# A minibinder against a Priestia GNAT acetyltransferase

The starting design was a 79-residue minibinder, and its target was a GNAT family acetyltransferase from Priestia, possibly just one domain of that protein.

Target sequence: MKTEVRLLTDEDLKEAAIIYTNVFSARPWNEPWSINTAYARLYDISKTPGYIGIGYFHSENNKLTGFIVGNEEQWANYKTFYVNEICVLSSTQQTGIGTSFYLSLTSYLYKKK

Starting design: MKIKKKRVKLRDGEAEVLVTVLPDGLIVAQAIKKPSGRTLPLQLERDEDGNLRVYVKRVTKDGIELIPVHVWKPEELEQ

Modelled complex:
């Protein structure tokens, strides 16, 4: 099975909020999210100057399986991209998310038009 | 493309911070809390000498705490 990477749209944020709530309300995080508060957080991130949201979609059914949201900031001779949230719909483990998703993000940002 | 990695001790764990400079000059930064893998907020700043100063940001009931991670000099970021 392959995933496809594309920019998140405003319509994708609703699905993202459901995933975010389900993931981070469960072990090991046990954070008290509701769909409404998760959506508000993702919406606020999506309105941050320099926002880029990247979704990882299952290629066969176009279902959102994970996402990274963050923002670019302009500096004098560099830009930075700050990762605000990483979330993945995972059936087994959340501890291995960091480096694998980070590399996927950097590859996408390098290849973007 | 080289990933620069730093770890910093937190009161309740450890932050792993990744910084990568892409060929077009974009600096990508991420922090996660270990072992859970939860994304942590970062603050990135440029000081007057052009160094990249990186902090893990923690929101507490007493306000925002900035935990210093590292200061990369400009030449360190270029390769």
């Amino acid at each position: 099975m392959k995933t496809e990477v594309r920019l998140l749209t405003d319509e994708d944020l609703k699905e993202a909020a459901i995933i975010y709530t389900n993931v981070f309300s469960a072990r090991p995080w046990n954070e008290p999210w509701s769909i409404n508060t998760a959506y508000a957080r993702l919406y606020d991130i999506s309105k941050t100057p320099g926002y880029i949201g990247i979704g990882y979609f299952h290629s066969e059914n176009n279902k959102l399986t994970g996402f990274i949201v963050g923002n670019e900031e302009q500096w004098a001779n560099y830009k930075t991209f700050y990762v605000n949230e990483i979330c993945v719909l995972s059936s087994t483990q959340q501890t291995g998310i960091g480096t694998s998703f980070y590399l996927s993000l950097t590859s996408y940002l390098y290849k973007k038009k | 493309m080289k990933i620069k990695k730093k770890r910093v001790k937190l009161r309740d764990g450890e932050a792993e911070v990744l910084v990568t400079v892409l060929p077009d000059g974009l600096i990508v930064a991420q922090a996660i809390k270990k072992p859970s893998g939860r994304t942590l907020p970062l603050q990135l700043e440029r000081d007057e000498d052009g160094n990249l100063r990186v902090y893990v940001k923690r929101v507490t009931k007493d306000g925002i705490e900035l935990i210093p991670v590292h200061v990369w000099k400009p030449e360190e970021l270029e390769q």

The binder's third strand paired with a target strand, through backbone hydrogen bonds from I27 and A29 to the target's K79, F81 and V83. On one side, the binder's I3, L18, T20, L22 and V28 met the target helix carrying Y102, T106, L109 and Y110. On the other, the binder's R38 reached from a loop toward the target's Y20, F24, W29, E31 and E85.

All structures here were predicted, and every binding outcome was computed from them rather than measured. Each variant was built on the current lead, initially the starting design, and compared with it.

## The loop at position 38 and the central strand

The first variant combined K4->R, K9->N, R38->E and P41->A. Neither lysine had a steady target contact, and P41 only grazed the target's Y82. R38 formed salt bridges with the target's E31 and E85, hydrogen-bonded to Y20 and lay against F24 and W29. The variant ranked worse and could not be placed reliably on the target. A glutamate facing two target glutamates was a plausible cause, though it was one change among four.

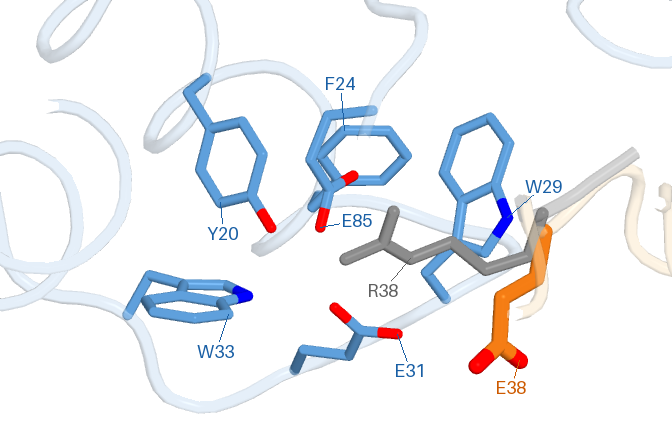
R38->E, overlaid on the earlier design's pose near Y20, F24, W29, E31 and E85, with the old side chain gray, the new one orange and target residues blue. These views use one predicted model apiece and draw its polar contacts as dashes; the text goes by what most predictions agree on, which may be fewer bonds.

V28->L came with T39->Y. V28 sat among the target's F81, Y102, T106 and L109, while T39 touched E85 and hydrogen-bonded to the backbone of I86. The pair was predicted to diminish binding, and its position on the target was uncertain. Either larger side chain may have fitted poorly.

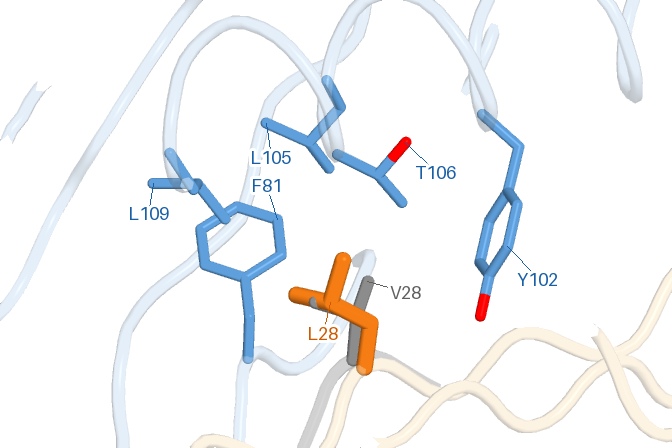
V28->L beside the target's F81, Y102, T106 and L109.

Next, V28->Y altered the same site, together with Q30->W, where the glutamine had touched the target's V83, I86 and Y102. This variant ranked about the same and was not kept. Y28 met the target's F81, L105, T106 and L109, and W30 added I68 and G98 to the glutamine's contacts. However, the binder's A29 lost its backbone bond to V83, and L26 lost touch with L109. The surface seemed to accommodate large rings, with looser strand pairing perhaps offsetting any gain.

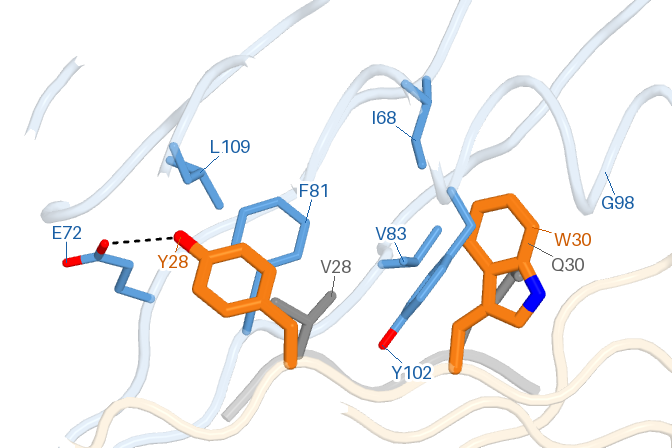
V28->Y and Q30->W among the target's I68, F81, V83, Y102 and L109.

I27->V shortened a side chain that rested on the target's Y78 and T80, and R38->E again reversed the charge facing E31 and E85. The variant was predicted to bind worse, with no dependable binding geometry. Charge repulsion, reduced packing or both could have been responsible.

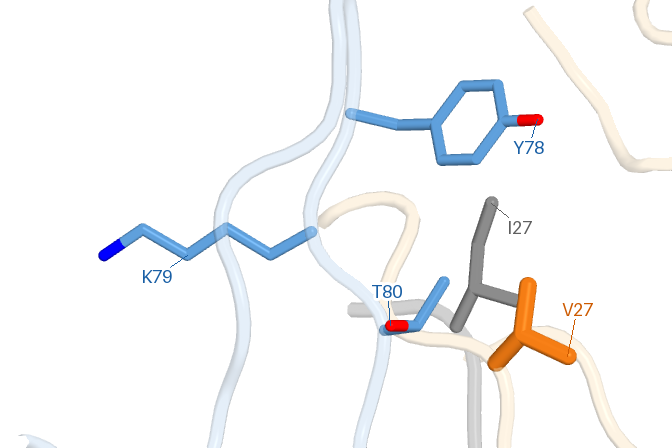
I27->V next to the target's Y78, K79 and T80.

V28->I added a carbon between the target's strand and helix, while R38->A removed the arginine's salt bridges and aromatic contacts. The combination ranked worse and left the complex uncertain. Alanine brought no repelling charge, so simply losing the arginine may have been costly, although the isoleucine could have contributed.

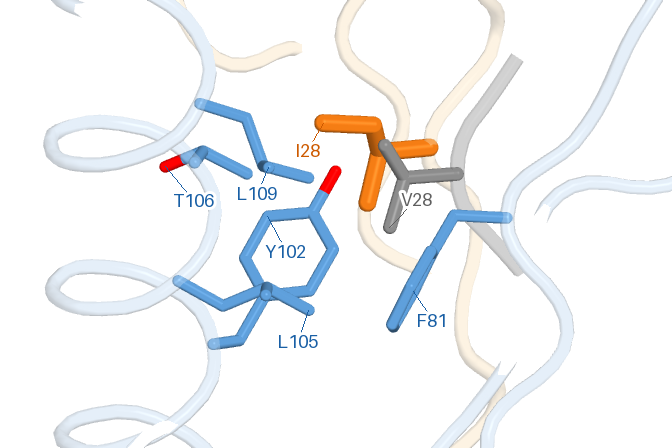
V28->I near the target's F81, Y102, T106 and L109.

Another variant carried L22->V, V28->E, P35->D and L42->N. L22 had touched the target's L109 and Y110, V28 the F81 patch, and L42 Y82, whereas P35 had no steady partner. Predicted binding was worse, and no trustworthy arrangement emerged. Burying a charge at position 28 while weakening two other nonpolar contacts offered a likely explanation.

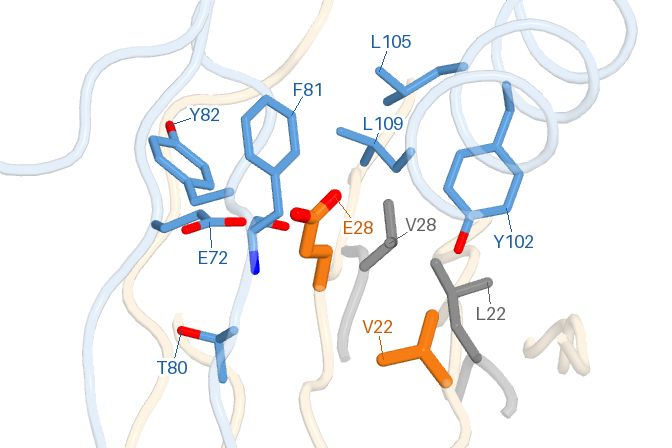
V28->E and L22->V, overlaid on the earlier design's pose, with the target's F81, Y102, L105 and L109.

## Position 30 and the neighboring loop and strand

A29->M, Q30->E, S36->V and R38->V were tried together. A29 paired with the target's F81 and V83, Q30 lay against V83, I86 and Y102, S36 brushed P28 and W29, and R38 bridged to E31 and E85. This set ranked worse and had no reliable placement. Crowding at 29, a charge on a nonpolar patch at 30 and loss of the arginine were all possible causes.

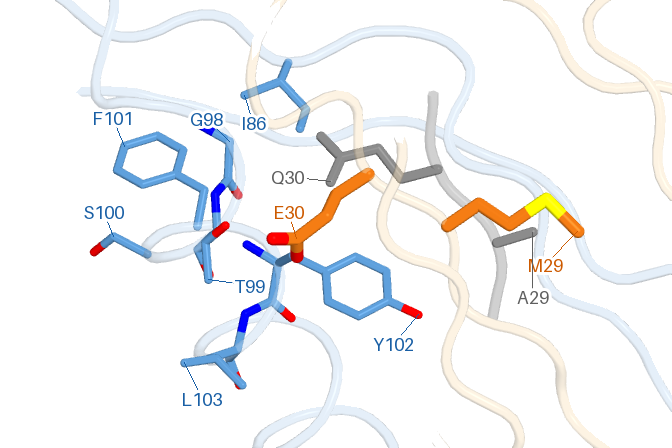
Q30->E and A29->M, overlaid on the earlier design's pose, near the target's I86, G98 and Y102.

Q30->M replaced the amide beside the target's V83, I86 and Y102, and L77->P changed a loop residue with no steady target contact. The variant ranked far better and became the current lead. M30 kept those three neighbors and reached I97, while P77 stayed off the interface. The binder's T39 gained a hydrogen bond to the backbone of the target's N84, and the backbone of L44 gained one to Y82. A flexible, nonpolar methionine probably suited this greasy patch, though an indirect effect of the proline could not be excluded.

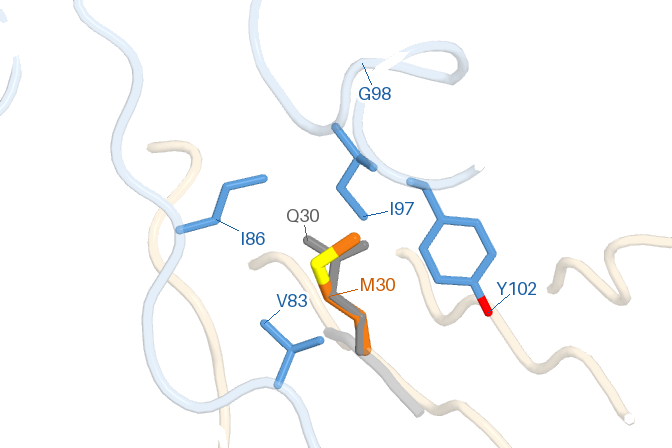
Q30->M among the target's V83, I86, I97 and Y102.

On the binder's fourth strand, Q43->H was paired with L44->M. Q43 had grazed the target's Y82, and L44 both rested against it and hydrogen-bonded to it. The result was predicted to bind far worse. H43 made no steady contact, and M44 moved to the target's T80. Losing the hold on Y82 may have accounted for the drop.

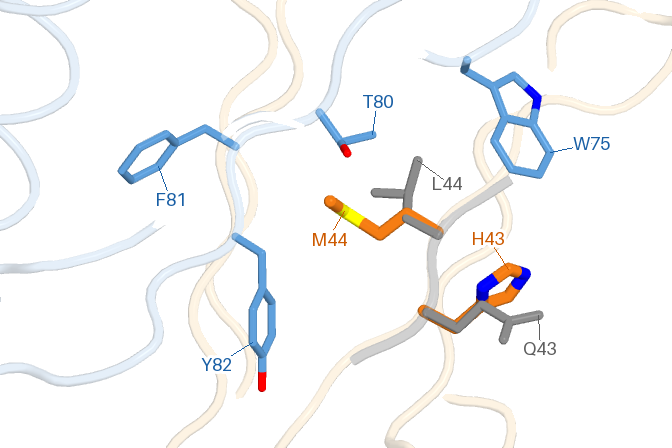
L44->M and Q43->H near the target's T80, F81 and Y82.

Q43->H, at the edge of the target's Y82, was then combined with S36->Q, at a loop position whose backbone bonded to the target's W29. These changes were predicted to boost binding, and both entered the current lead. Q36 touched the target's P28 in place of the W29 bond, and H43 still only skimmed Y82. Such small shifts did not explain the gain.

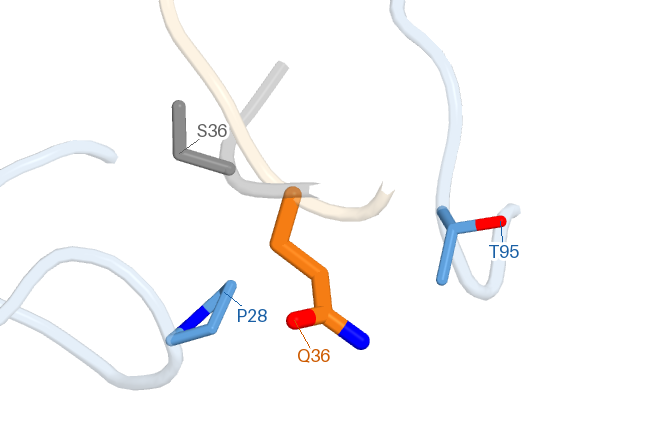
S36->Q with the target's P28 and T95.

## Position 27 and the flanking contacts

I3->E put a charge where isoleucine had covered the target's Y102 and L103, and I27->V trimmed the side chain on Y78 and T80. The variant ranked far worse. E3 made only a glancing contact with Y102, and V27 kept its strand pairing and T80 but lost Y78. The binder's T20 also lost its backbone bond to Y102. Reduced nonpolar cover at both sites was the likely cost.

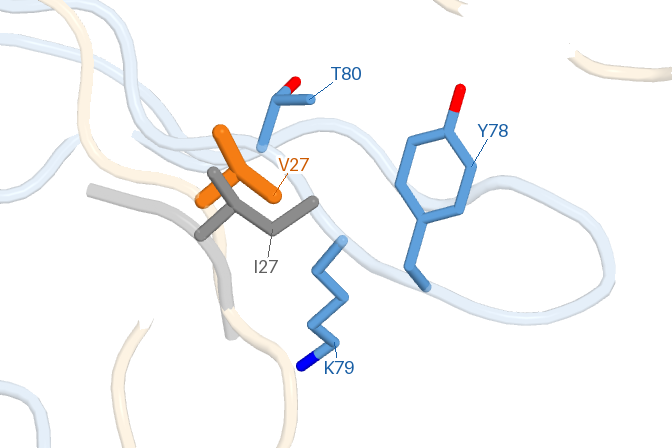
I27->V beside the target's Y78, K79 and T80.

I27->L reshaped that same side chain over the target's Y78 and T80, while L44->F placed a ring where leucine had met Y82. Together they were predicted to diminish binding. F44 touched the target's W75, T80 and Y82 but lacked the backbone bond to Y82. L27 stayed paired with the target strand yet lost both side-chain contacts, suggesting that isoleucine's shape mattered as well as its size.

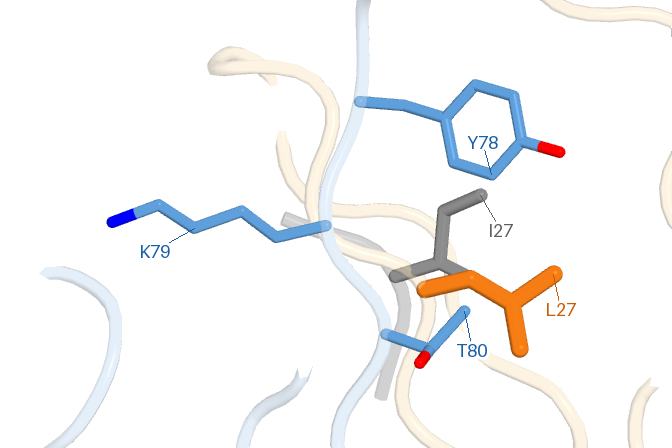
I27->L beside the target's Y78, K79 and T80.

## Positions 29, 30 and 39 along the target strand

M30->V, I32->V, T39->V and H43->Q formed the next variant. M30 had covered the target's V83, I86 and Y102, and T39 had touched N84 and E85, bonding to the N84 backbone. I32 and H43 had only brushed I86 and Y82, respectively. Binding was predicted to be far worse. V30 no longer reached I86, V32 still grazed it, and Q43 had no steady contact. V39 gave up the hydrogen bond but met N84, E85 and I86. The shorter reach at 30 was one plausible cause among the four changes.

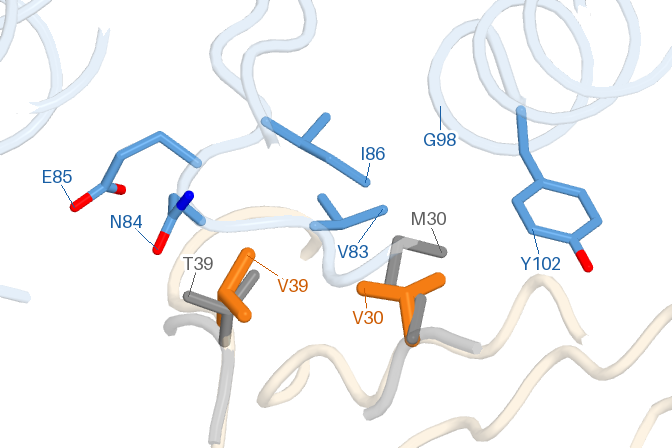
T39->V and M30->V around the target's V83, N84, E85, I86 and Y102.

T39->V was also tried with A29->G, Q36->S and L44->M. In the current lead, T39 lay by the target's N84 and E85, A29 paired with F81 and V83, Q36 touched P28, and L44 held Y82. This variant ranked better and took over as the current lead. V39 spread across the target's V83, N84, E85 and I86, G29 kept the strand pairing, and S36 regained its bond to W29. M44 touched T80 and this time retained both interactions with Y82. Broader packing may have helped, but no change was isolated. Since V39 and M44 had each appeared in a much poorer variant, their value probably depended on their surroundings.

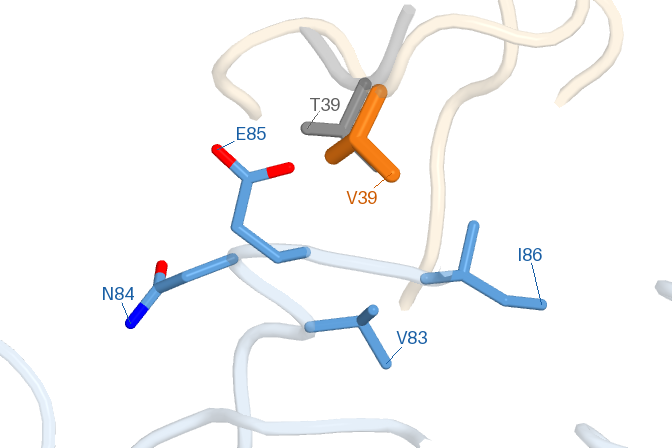
T39->V along the target's V83, N84, E85 and I86.

G29->D added a charged side chain to the residue paired with the target's F81 and V83, and R46->H replaced an arginine lying against Y78. The pair ranked far worse, leaving the binding geometry unresolved. Aspartate generally suits strands poorly and may have disturbed the pairing, though the change at 46 could also have mattered.

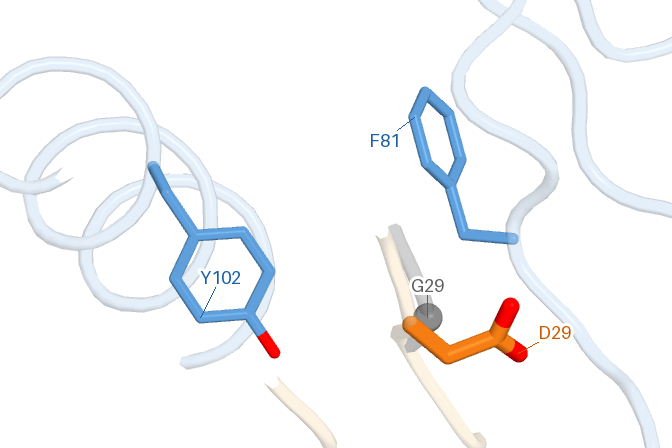
G29->D near the target's F81 and Y102.

## The face against the target helix

T20->Q, L26->S, R38->E and M44->V altered several parts of the interface. T20 had hydrogen-bonded to the target's Y102 and touched T106, and L26 had covered K79, T80, F81 and L109. R38 had bridged to E31 and E85, and M44 had met T80 and Y82. The variant was predicted to bind far worse and could not be positioned reliably. Reversed charge and lost packing may have acted together.

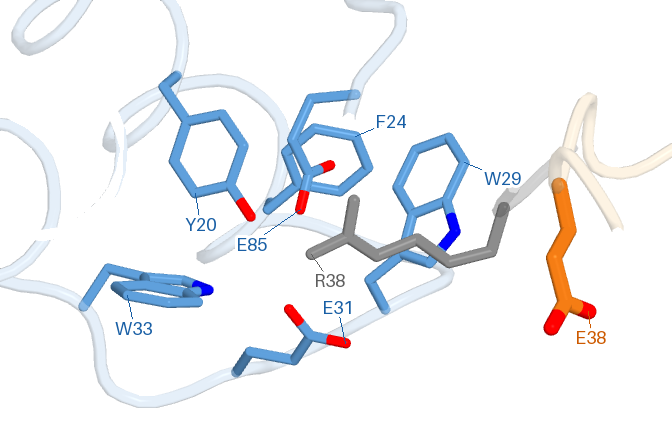
R38->E among the target's Y20, F24, W29, E31 and E85.

L18->E and L22->K put charges in place of leucines that touched the target's Y102 and its L109 and Y110, respectively. This variant ranked far worse. E18 still met Y102 and gained a backbone hydrogen bond to it, while K22 bonded to the T106 backbone and kept Y110 but lost L109. The binder's I3 lost Y102 and L103, and T20 no longer rested against Y102. The new polar bonds apparently did not repay the lost nonpolar contact.

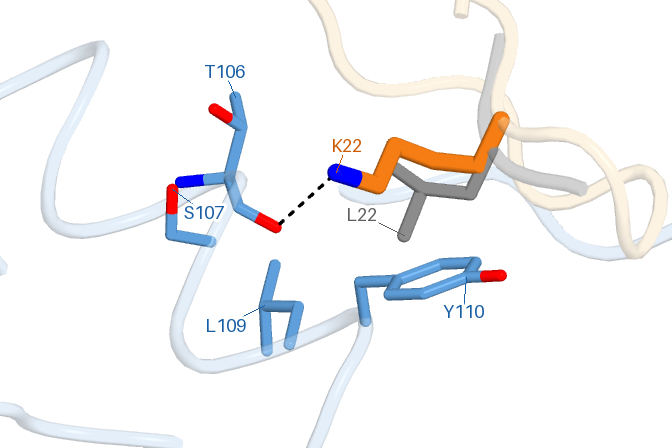
L22->K beside the target's T106, L109 and Y110.

## The whole interface

The best design was the one that had introduced G29. It carried A29->G, Q30->M, T39->V, Q43->H, L44->M and L77->P, ranked far better than the start and had a confidently predicted interface.

Final design: MKIKKKRVKLRDGEAEVLVTVLPDGLIVGMAIKKPSGRVLPLHMERDEDGNLRVYVKRVTKDGIELIPVHVWKPEEPEQ

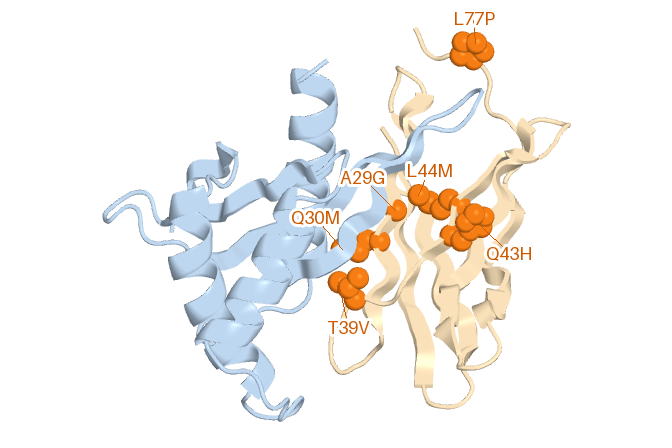
The final complex, with the target pale blue, the binder pale orange and side chains that differ from the start as orange spheres.

Because every variant combined changes, preferences at single positions remained inferences. The predictions favored a binder strand paired with the target's K79, F81 and V83, with isoleucine at binder position 27, valine at 28 and a small residue at 29. They favored a long, nonpolar side chain at 30 over the target's V83, I86 and Y102. Against the target helix, they favored hydrophobic residues at 3, 18, 22 and 26, alongside T20's hydrogen bonds to Y102.

Arginine at 38 appeared to suit the target's acidic and aromatic pocket, as every variant lacking it ranked lower. Valine at 39 and methionine at 44 fitted the best design, in which position 44 kept its hold on the target's Y82. The predictions argued against removing R38, shortening or reshaping I27, and placing charges in the paired strand or on the nonpolar face against the helix.